The target was a SpoVT-AbrB domain-containing protein from Eubacteriales.

Target sequence: MSIAVIRNMDTQGRIIIPADIRKETGIRSGSTLEIATDGTTIRIRKCTPRNTGSKELRDFLEPLYKNIRCGLAISSTDCILASKGCYLPEGAQITEELRSLIQEGREMFSQSGLCPPVPDCSRKVAALFPVTLALASKKAALLLIPEPGRCLSGAECNCTRLIANMITRKCKPNE

Starting nanobody (VHH), numbered sequentially along the chain: DVQLQASGGGSVQAGGSLRLSCVASQNIGDSSMAGWYRQVPGSQRERVALIPNDMIIYAGSVEGRFTISRDNAKNSIYLQMNNLKPEDSAVYYCRAMRGRSYWGQGTQVTVSS

A model of the two together, with the target as the first chain:
């Protein structure tokens, strides 16, 4: 059951998030919040604090991006974990389509695109390469998200697969 | 809100064929993802076939025997099941995805030896 509360914004653009909503969402004093638009709706969510794994994931995307110049992301079945060359902030909620494909645990590719990575995104994931993250109990994948009309080559897919394998080996349990 | 109506199930002898149909209550778009899942009582629902776009994914146990297709003009998703085996007996559910998931009510397939 969703909670709906009516509040007025003051002249400074401030609004108080009711205590019941803060408790239900886990927001507390000092929490970092992301505020984004969705049409005429404003979405507010708690930012996941950055950790060492998040920076390490971004570090893998940097050299890949320099070689293929394509939108890149790493996502779990829950949310975006890292991105480069596209606007997909850490913690962004993914589509049910993408979650279903990541659950399959296999490489996938379609030049016309498999699915949008997040709601209301005009770009599509064209390639998906499974990765295993040591601290995550959920499946994850490295994604190629090209601009429309951008054709991905076999060499670009091979480079991406190499990086996905490197991420998996670095994150393996007991290694 | 999208509603899916599944049909085409029934009883058939091993080696037989069935064609399942799933009709959406409204246009869900050419780029929406669609699929068929099945469930045996006491087990989790498993993916039988999935269409992410122009790519098709099958469960290994049905590859070569089942064919998923869609007709966007009729808002329909189909599953042609050939060379049916007793282990294919289950309730079959269609699924459509457009940001979120929509499920059909299920249709029973029973394959006797």
């Amino acid at each position: 059951m969703s909670i709906a509360v009516i509040r007025n914004m003051d002249t400074q653009g401030r609004i108080i998030i009711p205590a019941d909503i803060r408790k239900e969402t886990g927001i507390r004093s000092g929490s970092t919040l992301e505020i984004a638009t969705d049409g005429t709706t404003i979405r507010i969510r708690k930012c996941t604090p950055r950790n060492t794994g998040s920076k390490e994931l971004r570090d893998f995307l940097e050299p890949l991006y320099k070689n293929i110049r394509c939108g890149l992301a790493i996502s779990s079945t829950d949310c975006i974990l890292a991105s480069k060359g596209c606007y997909l902030p850490e913690g962004a909620q993914i589509t049910e389509e993408l979650r279903s494909l990541i659950q399959e645990g296999r490489e996938m590719f379609s030049q016309s695109g498999l699915c949008p990575p997040v709601p209301d995104c005009s770009r599509k994931v064209a390639a998906l390469f499974p990765v295993t993250l040591a601290l995550a109990s959920k499946k994850a994948a490295l994604l190629l998200i090209p601009e429309p009309g951008r054709c991905l080559s076999g060499a670009e897919c091979n480079c991406t697969r190499l990086i996905a394998n490197m991420i998996t080996r670095k994150c393996k349990p007991n290694e | 809100d999208v509603q899916l109506q599944a049909s085409g199930g029934g009883s058939v002898q091993a080696g037989g064929s069935l064609r399942l149909s799933c009709v959406a209550s409204q246009n869900i778009g050419d780029s929406s993802m669609a699929g068929w899942y099945r469930q045996v009582p006491g087990s989790q629902r498993e993916r039988v076939a999935l269409i992410p776009n122009d790519m098709i994914i099958y469960a290994g146990s049905v590859e070569g025997r089942f064919t998923i297709s869609r007709d966007n003009a009729k808002n329909s998703i189909y599953l042609q099941m050939n060379n049916l085996k007793p282990e294919d007996s289950a309730v079959y559910y269609c699924r459509a995805m457009r940001g979120r998931s929509y499920w059909g009510q299920g249709t029973q397939v029973t394959v006797s030896s």

All structures were computed, and the effect of each substitution was inferred from how a prediction model scored the interface, not measured.

The first variant combined I57L and Y58N in CDR2 and was predicted to bind far worse than the starting design, which served as the initial reference. Binder Ile57 had rested against target Arg106 and Met108, whereas Tyr58 had no consistent partner. The variant could not be placed reliably on the target. Leucine branches farther from the backbone than isoleucine and may have fitted less well, but its effect could not be separated from the loss of the tyrosine.

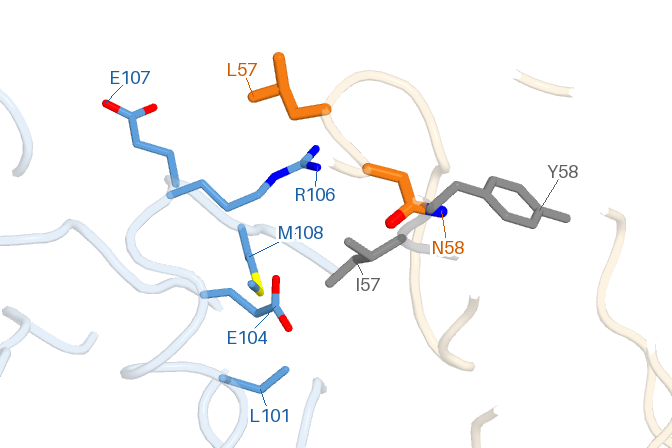
I57L and Y58N overlaid on the reference pose, with old side chains in gray, new ones in orange and target residues, including Arg106 and Met108, in blue. Each close-up shows one of several predicted models, with close polar atoms joined by dashes; a bond that most other predictions lack is treated as absent in the text.

M55I, also in CDR2, left predicted binding essentially unchanged. Isoleucine lay against target Met108 and Leu114 just as methionine had, suggesting that this nonpolar patch accepted either a flexible or a branched hydrophobic side chain. The starting design remained the reference.

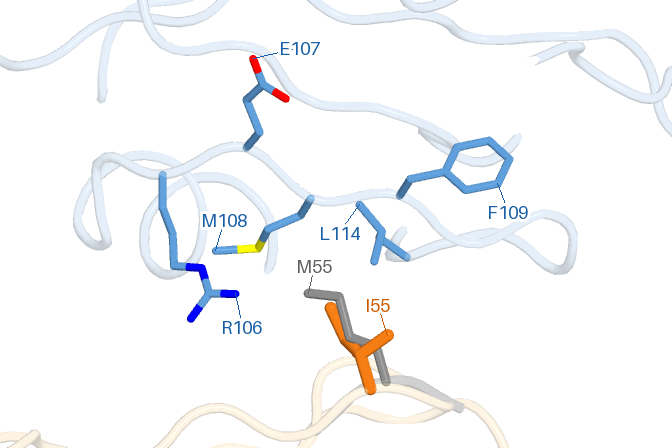
M55I beside target Met108, Phe109 and Leu114.

The pair S31L and G99A was computed to be unfavorable. In CDR1, Ser31 had only grazed target Lys124, but the backbone of Gly99 in CDR3 had formed hydrogen bonds with target Glu97 and the backbone of Glu96. No dependable binding mode emerged for the variant. Glycine allows backbone shapes that are costly for alanine, so G99A may have disturbed those bonds, although the added leucine could also have contributed.

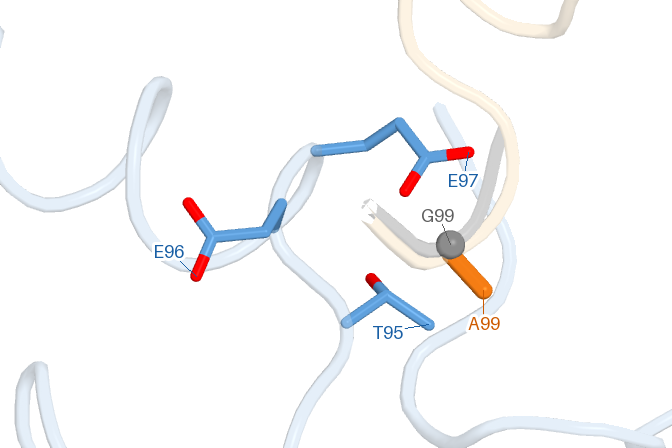
G99A beside target Thr95, Glu96 and Glu97.

A variant carrying M55I and I56T was predicted to bind better. Ile55 kept the contact with target Leu114 but not Met108, and binder Met97 lost its contact with target Ser100. Neither isoleucine nor threonine at position 56 engaged the target steadily. Because M55I alone had been neutral, the gain appeared to require I56T, by itself or together with Ile55, though the contacts did not explain it. This variant became the reference.

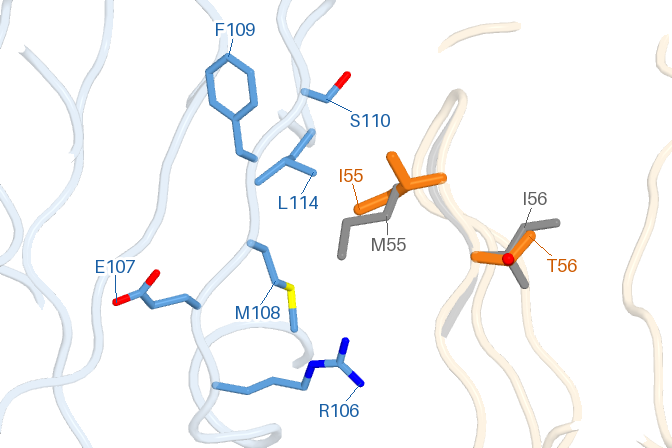
M55I and I56T with target Met108, Ser110 and Leu114.

Together, M97T and R100L in CDR3 were predicted to destabilize the complex greatly. Binder Met97 had lain along target Glu96 and Glu97, with Arg100 just reaching Glu96, and the variant had no reliable placement. Threonine may have been too short to cover the glutamate side chains, while leucine removed a positive charge near an acidic patch. Either change could have been responsible.

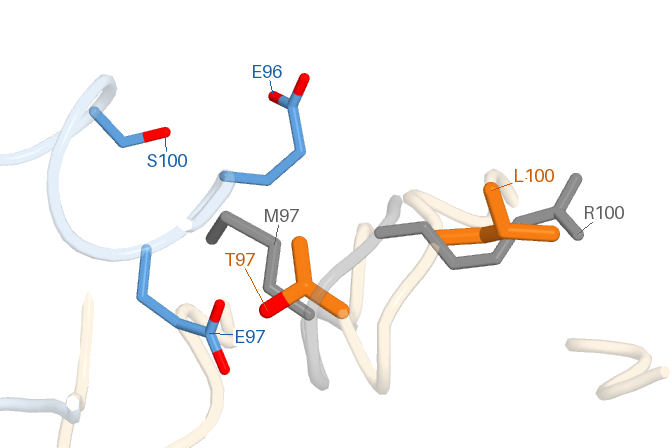
M97T and R100L superimposed on the reference pose near target Glu96, Glu97 and Ser100.

The single substitution L50A was far inferior by the score. Leu50 in CDR2 had packed against target Glu104, and with alanine there the model found no convincing arrangement of the two proteins. Trimming leucine to a methyl group plausibly left a gap at the interface or removed support from neighboring binder residues.

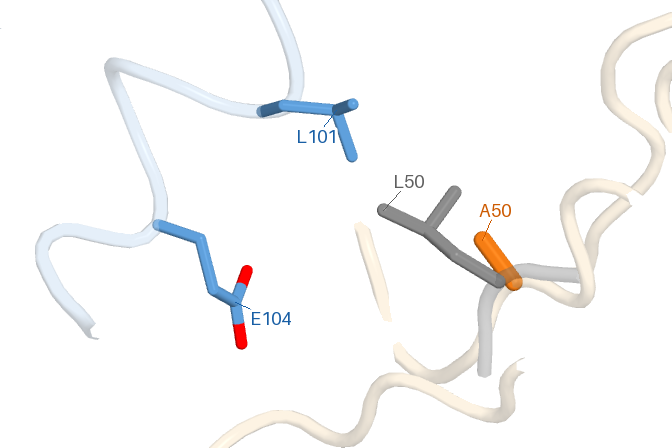
L50A opposite target Leu101 and Glu104.

L50H combined with R98Y was computed to be strongly unfavorable. The reference had Leu50 against target Glu104 and Arg98 in marginal contact with target Glu97, while the variant's position was too uncertain to assign contacts. Polar histidine may have been a poor replacement for leucine, consistent with a need for nonpolar bulk at position 50. The simultaneous loss of a positive charge in CDR3 prevented a firm attribution.

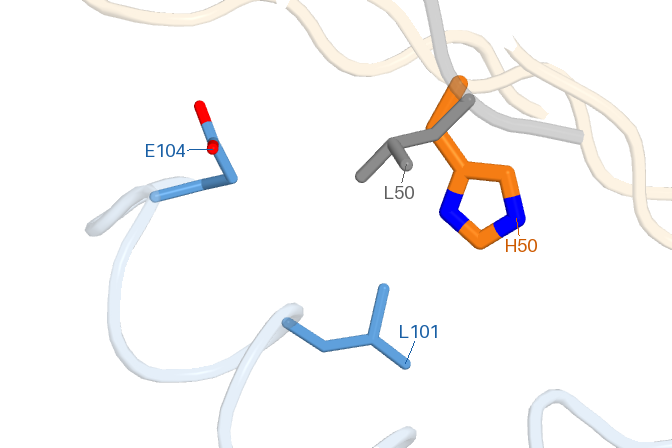
L50H opposite target Leu101 and Glu104.

With M33V in CDR1, the score stayed about level. Valine preserved the packing of methionine against target Glu97 and Leu101. Elsewhere, binder Ser31 and Met97 gained contacts with target Lys124 and Ser100, respectively, while hydrogen bonds from binder Asp54 to target Ser112 and from binder Arg95 to target Ser100 disappeared. These shifts may have offset one another, and the substitution was not retained.

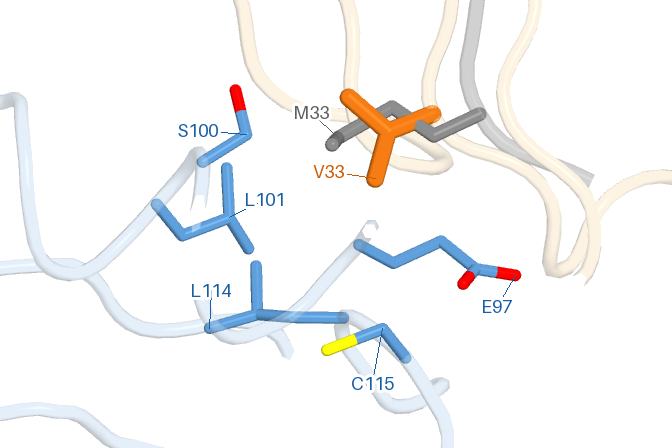
M33V near target Glu97, Ser100 and Leu101.

N53G in CDR2 was predicted to stabilize the complex. Asn53 had made hydrogen bonds to target Ser112 and the backbone of Gly113, whereas glycine only brushed Gly113 and Leu114. The contacts alone therefore did not account for the gain. Exposed hydrogen bonds often contribute little because water competes for them, and glycine may have let the turn after binder Pro52 relax. N53G was carried into the reference.

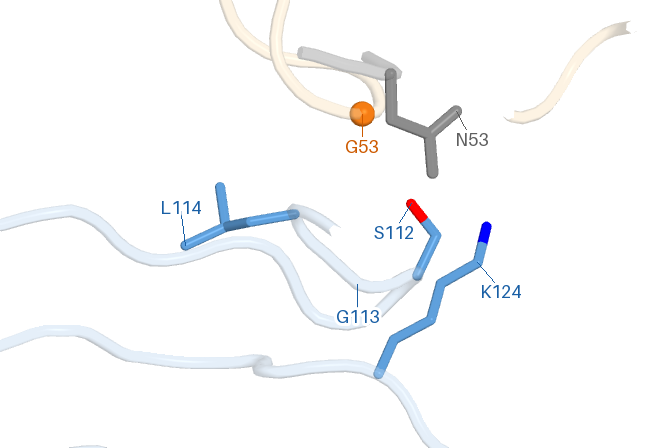
N53G beside target Ser112, Gly113 and Leu114.

Introducing I57P and R95L gave a variant predicted to bind much worse. Ile57 had contacted target Arg106 and Met108, and Arg95 in CDR3 had formed a salt bridge with target Glu96 and a hydrogen bond with Ser100. No trustworthy complex was obtained. Leucine can make neither polar interaction, and proline restricts the backbone and removes its amide hydrogen, so both substitutions were plausible causes.

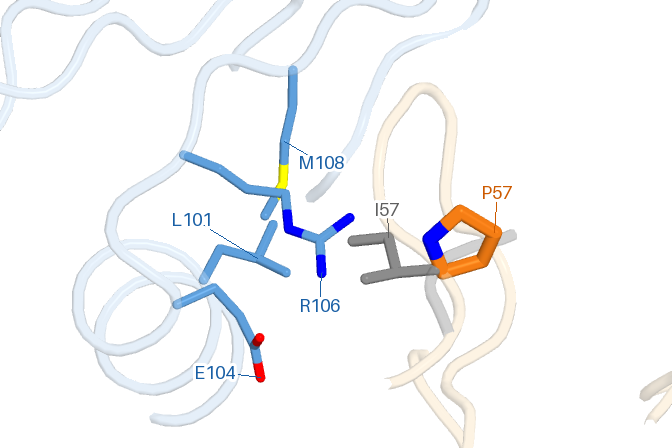
I57P overlaid on the reference pose near target Glu104, Arg106 and Met108.

On its own, Y58E was computed to be highly unfavorable. In the reference, the backbone of Tyr58 formed a hydrogen bond with target Arg106, but Glu58 made only glancing contact with that residue and gained no salt bridge despite its opposite charge. Since the lost bond came from the backbone, the tyrosine ring may have acted indirectly, by holding this stretch of the nanobody in shape.

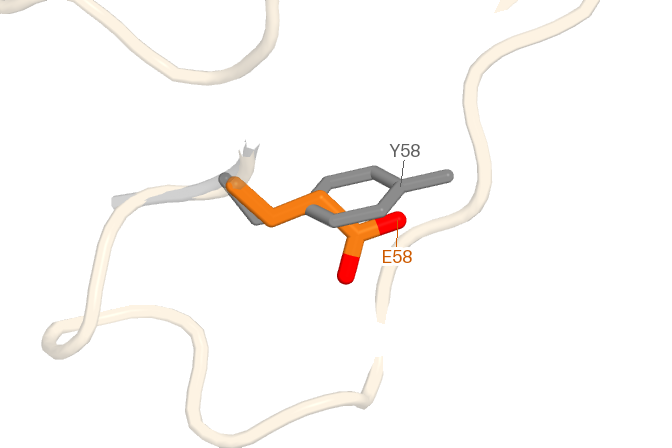
Y58E, with no target residue close enough to be drawn.

The variant with Y58R and G99R was markedly inferior by the score. Both original residues had bonded through their backbones, Tyr58 to target Arg106 and Gly99 to target Glu96 and Glu97. With the two arginines, the nanobody's placement became uncertain. The result fitted a preference for tyrosine at 58 and glycine at 99 without distinguishing between them.

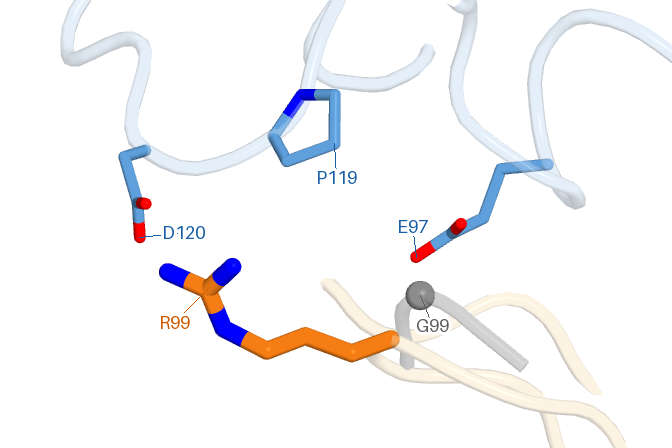
G99R superimposed on the reference pose near target Glu97, Pro119 and Asp120.

G29F in CDR1, paired with S101G in CDR3, was superior by the score. Position 29 had no persistent target contact before or after, and position 101 remained at the fringe of target Glu96. Binder Arg95 gained packing against Glu96, while Leu50 lost its packing against target Glu104. An indirect adjustment of the loops was possible, but neither substitution could be credited alone. Both entered the reference.

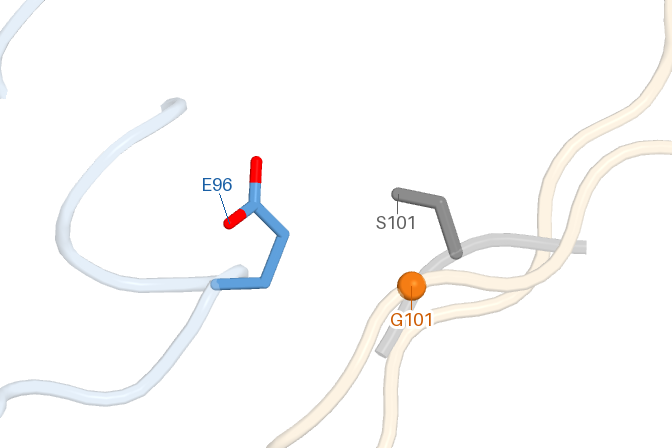
S101G near target Glu96.

The combination of I55P and I57F was predicted to destabilize the complex severely. Ile55 had covered target Leu114, and Ile57 had nestled against target Glu104, Arg106 and Met108. The variant yielded no well-defined binding mode. Both replacements were nonpolar, which suggested that shape mattered here: proline may have distorted CDR2, or the phenyl ring may have been too bulky.

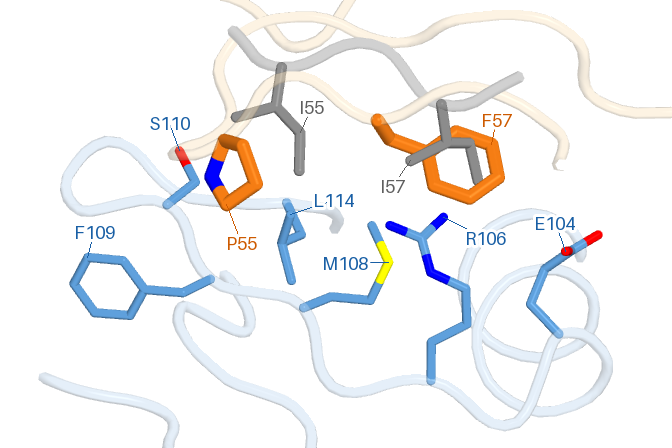
I55P and I57F with target Glu104, Arg106, Met108 and Leu114.

A variant bearing M33V and Y58N was predicted to bind worse. Val33 retained contact with target Glu97 but lost Leu101, and Asn58 only skimmed target Arg106, as Tyr58 did in this reference. Binder Leu50, Ile55 and Met97 gained packing against target Glu104, Met108 and Ser100, respectively. However, backbone hydrogen bonds from binder Gly53 to target Leu114 and from binder Gly99 to target Glu96 were lost, which may have outweighed that packing. The earlier neutrality of M33V cast suspicion on Y58N, although that comparison had used a different reference.

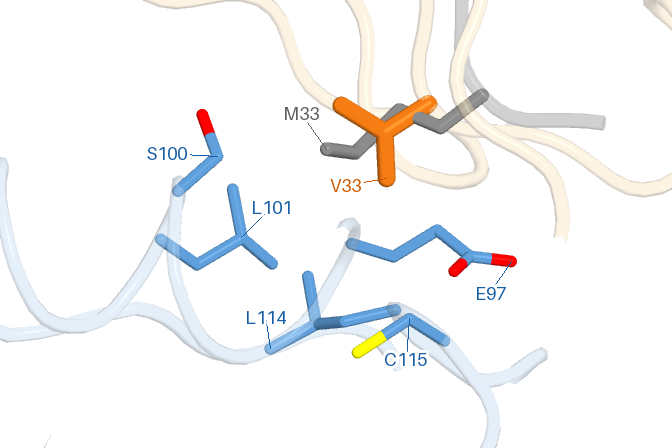
M33V with target Glu97, Leu101 and Leu114.

I55T together with G101L was computed to be very unfavorable. Ile55 had packed against target Leu114, Gly101 had scarcely reached target Glu96, and the variant could not be positioned with confidence. Threonine put a hydroxyl group where nonpolar methionine and isoleucine had both been tolerated, and leucine may have crowded or stiffened CDR3. Their separate effects were not resolved.

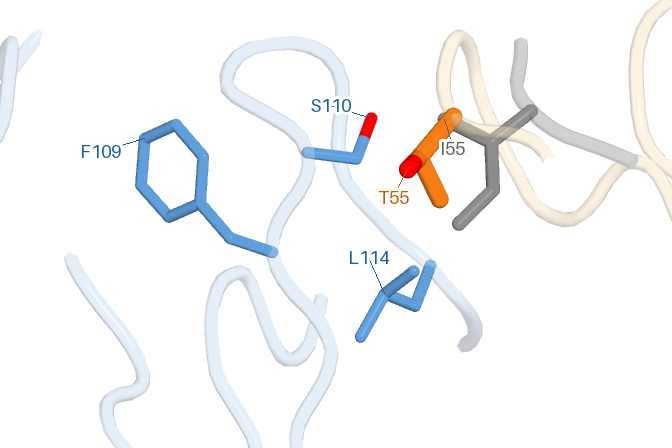
I55T beside target Phe109, Ser110 and Leu114.

The best design overall carried G29F, N53G, M55I, I56T and S101G. It was predicted to bind far better than the starting nanobody, with moderate confidence in the modelled interface.

Final sequence: DVQLQASGGGSVQAGGSLRLSCVASQNIFDSSMAGWYRQVPGSQRERVALIPGDITIYAGSVEGRFTISRDNAKNSIYLQMNNLKPEDSAVYYCRAMRGRGYWGQGTQVTVSS

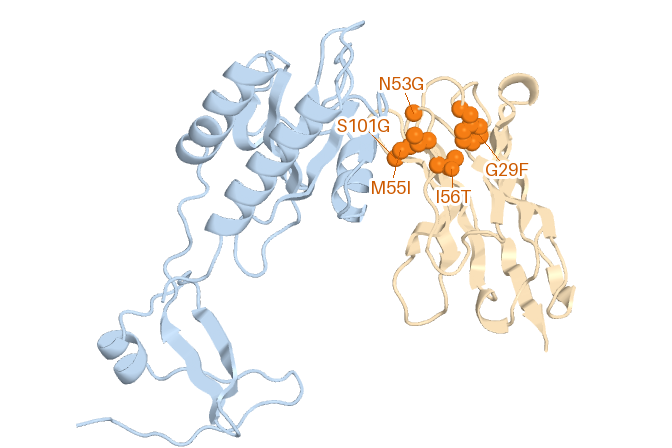
The final complex, with the target in pale blue, the binder in pale orange and side chains that differ from the start as orange spheres.

Taken together, the predictions favored a binder that covered the target's nonpolar residues and met its glutamates with arginines. Binder Met33 and Pro52 lay against target Leu101, Pro52 and Ile55 against Leu114, and Ile57 against Glu104, Arg106 and Met108. Medium-sized hydrophobic side chains suited this surface, with methionine or valine tolerated at 33 and methionine or isoleucine at 55. Framework Arg47 and CDR3 Arg95 formed salt bridges with target Glu104 and Glu96, respectively, although Arg47 also sat near the like-charged target Arg106. Binder Asp54 supplied hydrogen bonds to target Ser110 and Ser112, and the long side chain of Met97 covered target Glu96 and Glu97. Glycines at binder positions 53 and 99 bonded directly to the target backbone.

The predictions also favored keeping Leu50 and Tyr58, along with Thr56 and the Phe29 and Gly101 pair, despite their sparse target contacts in the final model. The clearest changes to avoid were shortening Leu50 to alanine and replacing Tyr58 with glutamate. Evidence from paired substitutions, which was less certain, argued against proline at 55 or 57, a polar residue at 55, reshaping Ile57, replacing Arg95 or Met97, and adding a side chain at 99.